Designing a minibinder against a VapC family toxin

The starting design is a helical minibinder of 69 residues, set against a type II toxin-antitoxin system VapC family toxin from Micrococcales. All structures here are predicted, and every outcome is computed from them rather than measured.

Target sequence: MIVLDTNVVSEPLSRVPDQNVLRWIAEHATDLAITSITVAELRFGVQRMTEGRRRDHLAAAVHDLIVGAAERILPFDAEAADTAGRLRARRESVGRLVSAEDTMIAAICLAGGHALATRNTRDFDDAGVELHNPWAD

Starting design: PTEEEKARARRMLAKLMRRLDRAEKAGDKEAYADLAYFILEVALRYGGKDGPRARIYKNPYNPEADDDQ

Modelled complex:
Amino acid sequence: MIVLDTNVVSEPLSRVPDQNVLRWIAEHATDLAITSITVAELRFGVQRMTEGRRRDHLAAAVHDLIVGAAERILPFDAEAADTAGRLRARRESVGRLVSAEDTMIAAICLAGGHALATRNTRDFDDAGVELHNPWAD
Amino acid sequence: PTEEEKARARRMLAKLMRRLDRAEKAGDKEAYADLAYFILEVALRYGGKDGPRARIYKNPYNPEADDDQ
């Protein structure tokens, strides 16, 4: 499967989504997944917004997305967690520290043999994961 | 997912992408944003069996779209 990172999932939810990203999503639709880490990041992003109608509507959209995609949400399980620890230690030793969330998403991909769709392919080019950039493809 | 479900999802997404292109060319920002969200939902859902495809999903950019039923 191709795992969407949080930035890719967020693009269709933005004010003016990039049409190239939307086309890429449509073309790969039957092979897409997201992670439980992305679910947490989306909820965090919504909850930190200024209170109001826009936040409420986005919260409902995120909820509906999670429910609808339930069978496509990959868990951060024990194998992925072990992989994440190894990946973080390796990247720290070479000064390529990225966020804990990005490390966990990459670890889910490694443990499950999935590709990763991300805007920031350079952040993951040493992770041993097949990469796609929906903005460039 | 079955090959039939995949084919249904692909047909729906092709239709949504054509509507997206028309909305962009028309300058219809609200329709564009609604279609962008719907494309993501269909892509992750496979056009789910019980999902309301024709229901109006809230446009995060336009907070009043849902209340005007």

On binder helix 1, Leu13, Met17 and Leu20 lie along the target helix carrying Gln19, Leu22, Arg23 and Ala26. On helix 2, Tyr32 and Ala36 cover target Pro17 and Leu22, while Leu40, Ala43 and Leu44 meet a nonpolar patch including target Pro12, Ala29 and Leu65. Binder Tyr46, in the following loop, hydrogen bonds to target Thr30 and Arg72. Each candidate is made from and compared with the reference, the best design so far.

Candidate 1. What follows from K6S and L13M in helix 1, L40F in helix 2 and D67L in helix 4? Result: a predicted loss. Binder Phe40 keeps the leucine's contacts with target Pro12 and Leu65 and adds Val9, while binder Met13 adds target Ala29. However, Ser6 only grazes target Thr30, and binder Tyr37 loses its hydrogen bond to the backbone of target Ala61. The new packing may not repay the disturbance elsewhere.

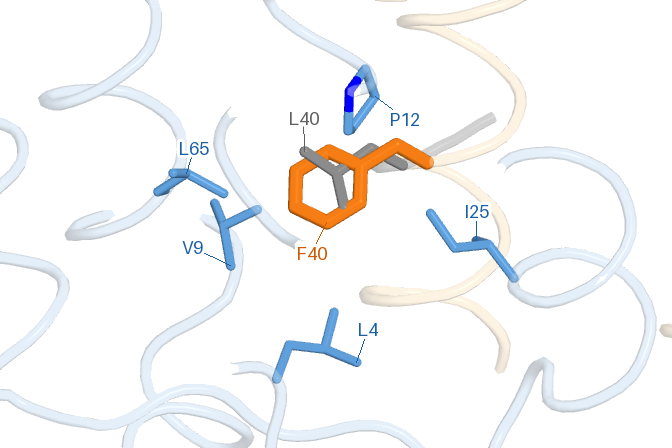
L40F near target Val9, Pro12 and Leu65, with the old side chain gray, the new one orange and target residues blue. Only one of the repeated predictions is pictured each time, with dashes for its possible hydrogen bonds; the discussion ignores those that don't recur across predictions.

Candidate 2. How does Y32Q in helix 2 fare with Y61M, P63R and D67W near the C-terminus? Result: it ranks far worse. Binder Tyr32 rests on target Pro17 and Leu22 and hydrogen bonds to the proline's backbone. Glutamine trades all this for a hydrogen bond to target Gln19. Losing the ring's cover of nonpolar surface plausibly outweighs the new contacts of binder Met61 with target Arg54 and Leu58.

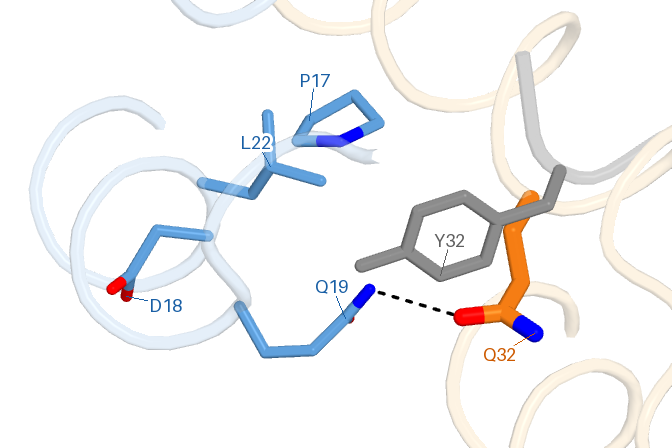
Y32Q beside target Pro17, Gln19 and Leu22.

Candidate 3. What if helix 2 takes I39V, A43F and L44W, and a loop takes P60E? Result: a large predicted loss, with no reliable placement of the binder. In the reference, Ala43 sits against target Ala29, and Leu44 nestles among target Leu32, Ile34, Leu65 and Ala69. Aromatic rings may be too bulky for these spaces.

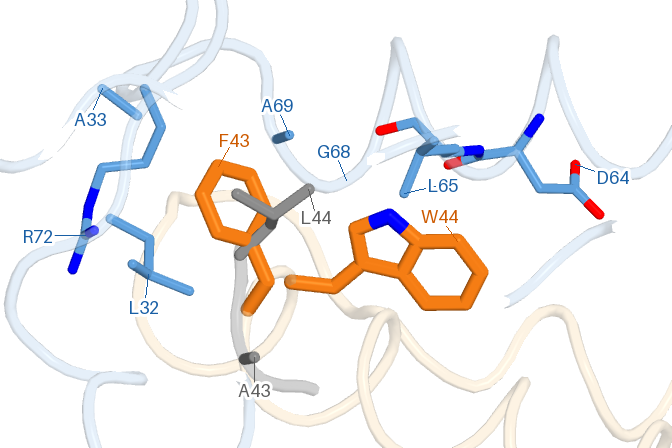
L44W and A43F overlaid on the reference pose, near target Leu32, Leu65 and Ala69.

Candidate 4. What comes of P1W at the N-terminus, K6T and M17V in helix 1, and L44E in helix 2? Result: the candidate is expected to be a much weaker binder, and its position is uncertain. Glu44 would bring a charge to the nonpolar patch around target Leu32 and Leu65. Val17 would lack methionine's reach across target Leu22, Arg23 and Ala26. Either could contribute.

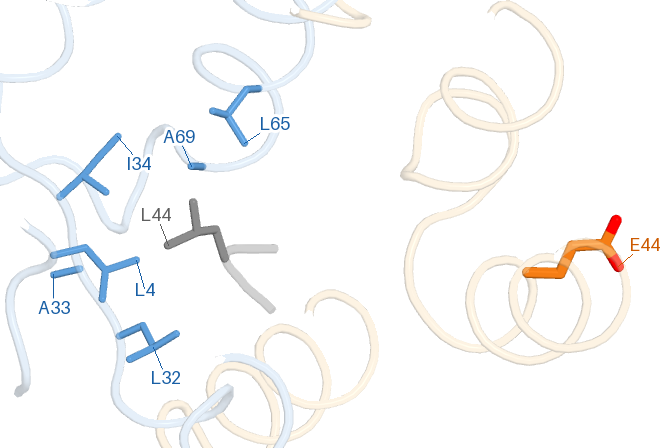
L44E overlaid on the reference pose, among target Leu32, Ile34 and Leu65.

Candidate 5. Where do M17V, A43E and K58E, in helices 1, 2 and 3, and the loop replacement N62L leave the design? Result: it ranks far lower and finds no dependable docking. Binder positions 58 and 62 have no lasting target contact in the reference, so suspicion falls on shortening Met17 and on pressing a charged glutamate against target Ala29.

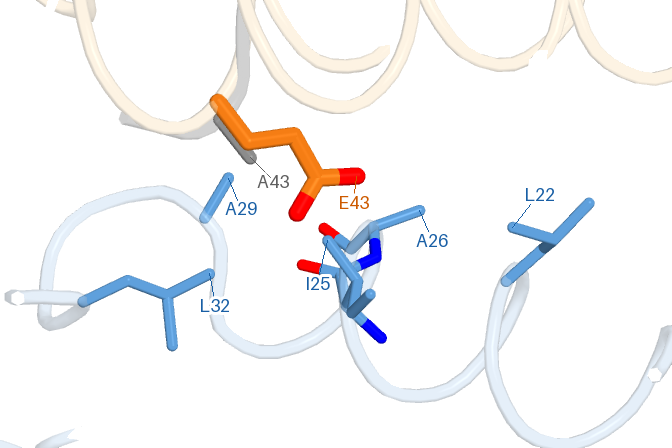
A43E near target Ile25, Ala29 and Leu32.

Candidate 6. What do Y32Q and A36M in helix 2 do alongside the loop replacements Y61W and N62Q? Result: the predicted loss is large, and the binding arrangement is unresolved. Binder Tyr32 and Ala36 share target Pro17 and Leu22. Removing the ring while enlarging its neighbor probably spoils that fit.

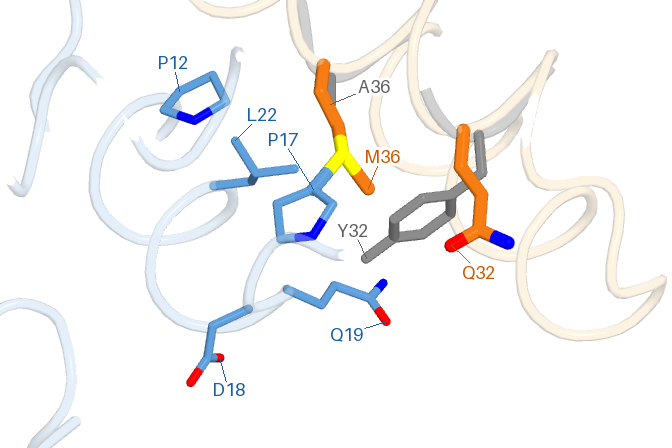
A36M and Y32Q around target Pro12, Pro17 and Leu22.

Candidate 7. What happens with R45F in helix 2, G47D in the next loop and P52F in helix 3? Result: a predicted gain, and all three carry forward into the new reference. Where Arg45 packs only against target Gly68, Phe45 also covers target Asp64, Leu65 and Ala69. Phe52 reaches target Asp64, Val67 and Gly68, where proline has no stable contact. Because glycine lacks a side chain, this target helix offers a flat surface that likely suits rings. Binder Asp47 also adds a salt bridge to target Arg72, so no replacement can take sole credit.

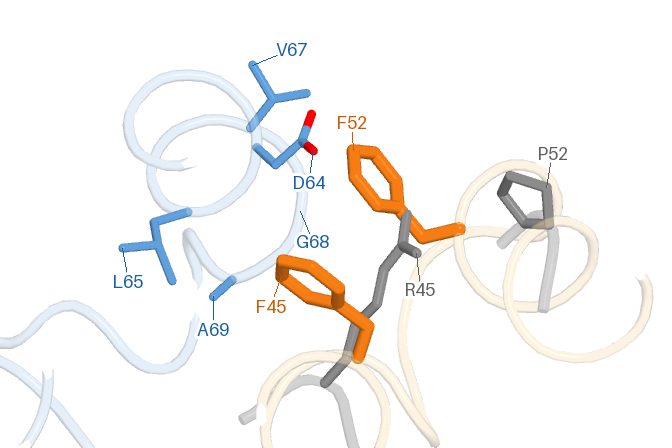
R45F and P52F against target Asp64, Val67 and Gly68.

Candidate 8. How do E24A, I39G and R55G, in helices 1, 2 and 3, affect the design? Result: it ranks far worse, without a trustworthy pose. R55G removes the side chain that forms a salt bridge with target Asp64. Binder Glu24 and Ile39 only skim the target, but two new glycines may also destabilize the helices that present the interface.

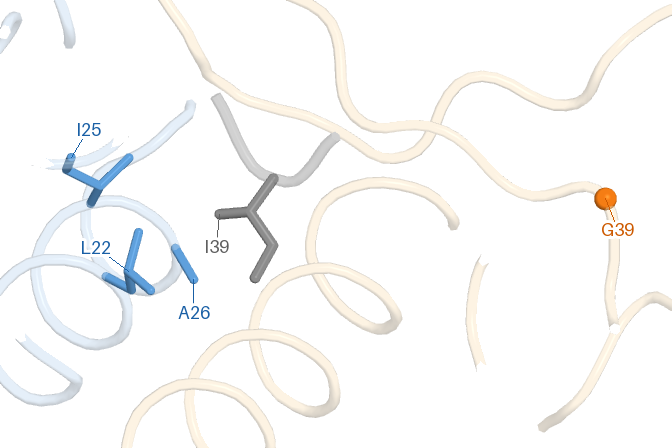
I39G overlaid on the reference pose, near target Leu22, Ile25 and Ala26.

Candidate 9. What about K6E, I39L and F52A, across the same three helices? Result: a weaker binder is expected. Glu6 still meets target Thr30, and Leu39 settles against target Ile25. Ala52, however, retains only target Gly68, giving up the ring's contacts with Asp64 and Val67. That lost coverage is a likely cause.

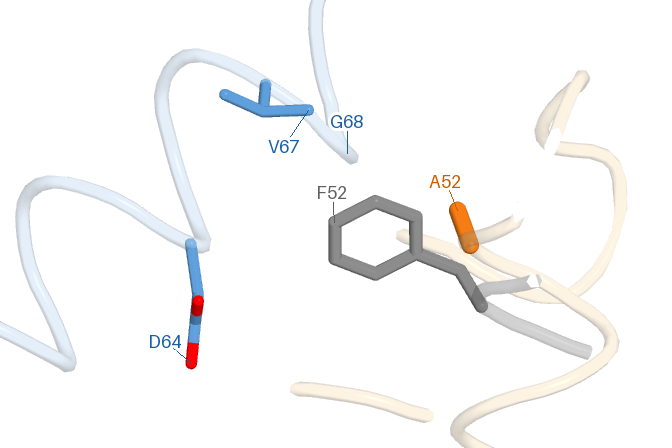
F52A opposite target Asp64, Val67 and Gly68.

Candidate 10. What is the effect of L13M in helix 1 with A43L and F45E in helix 2? Result: a large predicted loss, and the binder cannot be placed with confidence. Glu45 would exchange the ring for a negative charge beside target Asp64, inviting repulsion. Leu43 may also crowd the spot where alanine meets target Ala29.

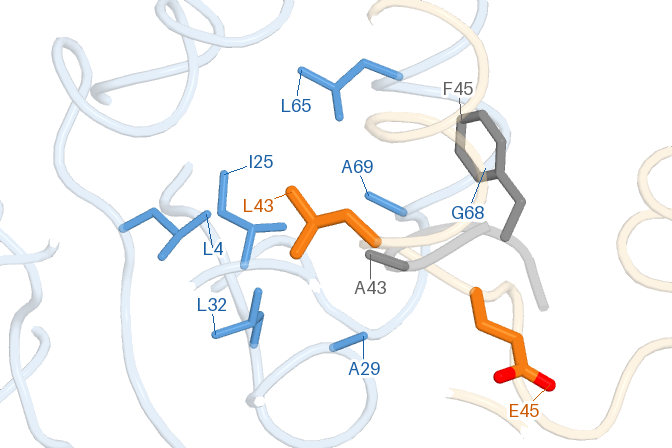
A43L and F45E near target Ala29, Leu65 and Gly68.

Candidate 11. How does the design respond to L13F in helix 1, A36S and F45L in helix 2, and D47A in the loop? Result: it ranks far lower. Leu45 keeps target Gly68 and Ala69 but loses Asp64 and Leu65, and Ala47 cannot form the salt bridge to target Arg72. Binder Lys6 and Arg10 also let go of target Thr30. These losses apparently outweigh the extra packing by binder Phe13 and Ser36.

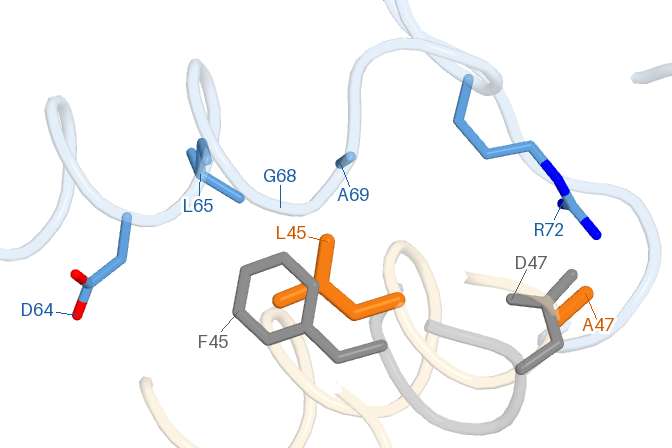
F45L and D47A beside target Asp64, Gly68 and Arg72.

Candidate 12. What if M17D in helix 1 joins A43M and L44E in helix 2? Result: this is expected to be a far weaker binder, with no clear docking position. Short, charged Asp17 seems a poor substitute for methionine along target Leu22, Arg23 and Ala26. Met43 adds bulk near target Ala29, and although Leu44 now makes only light contact, glutamate there would still face nonpolar target Leu32 and Leu65.

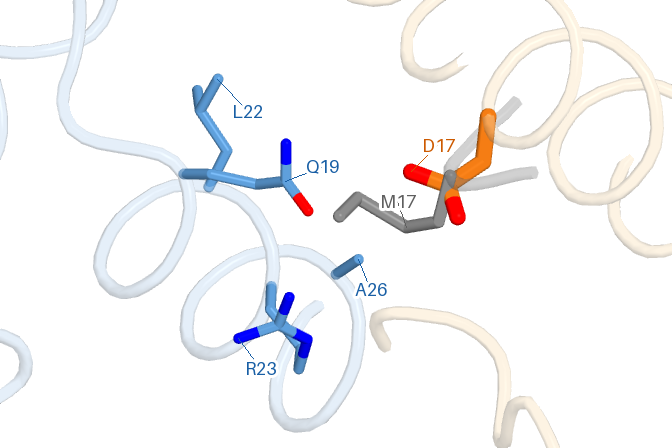
M17D overlaid on the reference pose, beside target Leu22, Arg23 and Ala26.

Candidate 13. What comes of F45A, Y46A, F52S and R55F, running from helix 2 into helix 3? Result: the candidate ranks worse, and its pose shifts. Without their rings, Ala45 merely brushes target Gly68, and Ala46 hardly reaches target Thr30 and Arg72. Ser52 and Phe55 hold no lasting contact, and the salt bridges to target Asp64 and Arg72 disappear. Binder Leu40 and Leu44 regain target Leu65, which may cushion the loss.

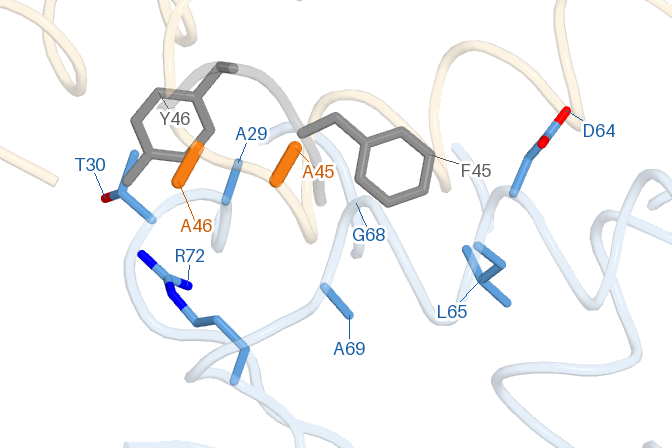
Y46A and F45A near target Thr30, Gly68 and Arg72.

Candidate 14. What follows from R19K and D21E in helix 1, F38Y in helix 2 and Y57E in helix 3? Result: the candidate ranks higher and becomes the reference, carrying all four forward. Glu21 grazes target Gln19, as aspartate does, and now Arg23 too. The other three positions make no consistent target contact before or after, so these contacts do not explain the predicted gain.

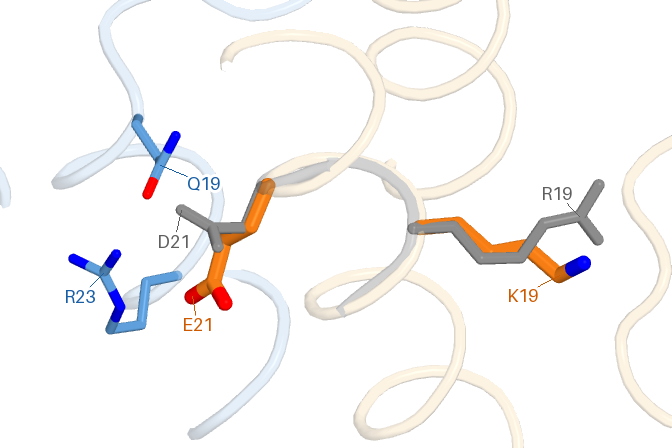
D21E and R19K with target Gln19 and Arg23.

Candidate 15. How do L44Q in helix 2, D47G in the loop and R55S in helix 3 fare? Result: a predicted loss. Gln44 lies against target Leu65, but Gly47 and Ser55 forfeit the salt bridges to target Arg72 and Asp64. Binder Phe52 also loses its packing, which suggests that the charge pairs help hold it in place.

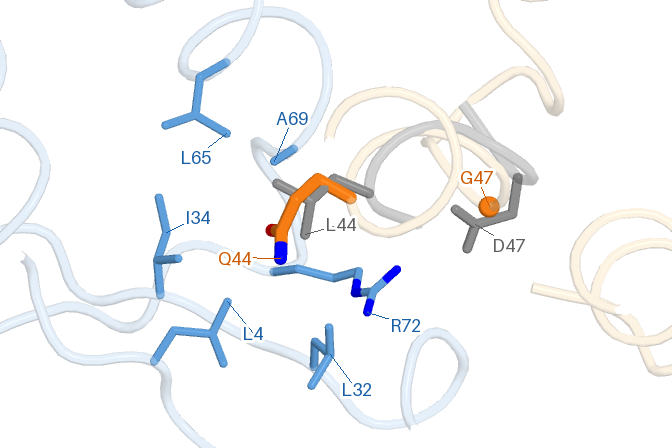
L44Q and D47G near target Leu65, Ala69 and Arg72.

Candidate 16. What does E24R in helix 1 do with A36Q, A43S and F45L in helix 2? Result: the design ranks far worse, and no convincing complex emerges. Binder Glu24 hydrogen bonds to target Gln19 in the reference, and arginine may not preserve that bond. Gln36 could crowd target Pro17 and Leu22, while Leu45 probably covers less surface than the ring.

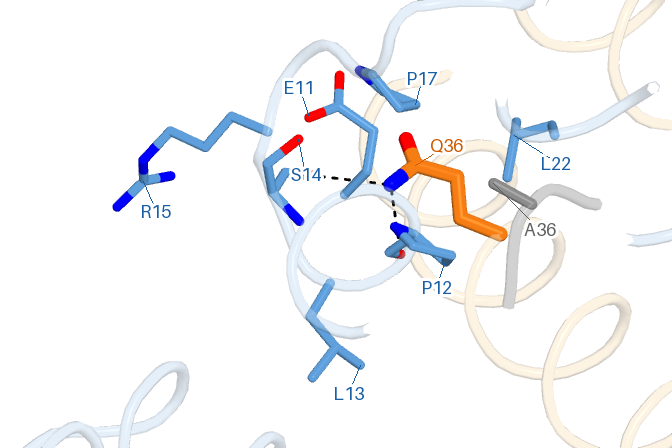
A36Q near target Pro12, Pro17 and Leu22.

The best design overall is candidate 14, which combines R45F, G47D and P52F with R19K, D21E, F38Y and Y57E. It ranks far better than the start, and its interface is predicted with confidence.

Final design: PTEEEKARARRMLAKLMRKLERAEKAGDKEAYADLAYYILEVALFYDGKDGFRARIEKNPYNPEADDDQ

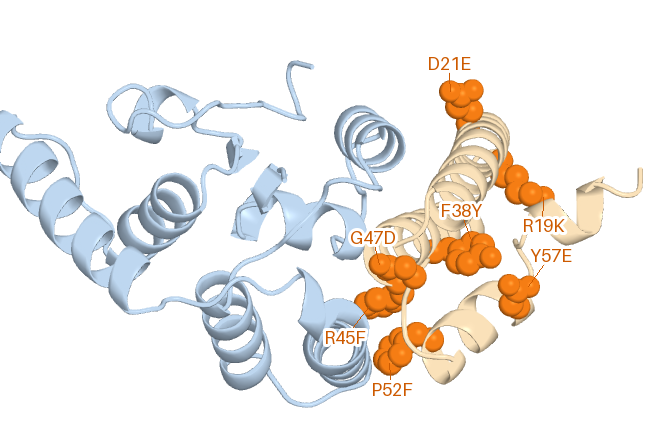
The final complex, with the target pale blue, the binder pale orange and side chains that differ from the start as orange spheres.

What does this target want from a binder? Because replacements come in groups, the preferences at single positions are inferences. The predictions favor aromatic rings at binder positions 45 and 52 over the helix around target Gly68, flanked by an acid at 47 for target Arg72 and a base at 55 for target Asp64. They favor keeping binder Tyr32 on target Pro17, binder Tyr46 by target Thr30 and Arg72, and the binder's nonpolar Met17, Leu40 and Leu44, with small alanines at 36 and 43. They disfavor designs that put bulk at 36 or 43, acids at 17 or 43 to 45, or glycines within helices, and those that strip away the interface rings or salt bridges.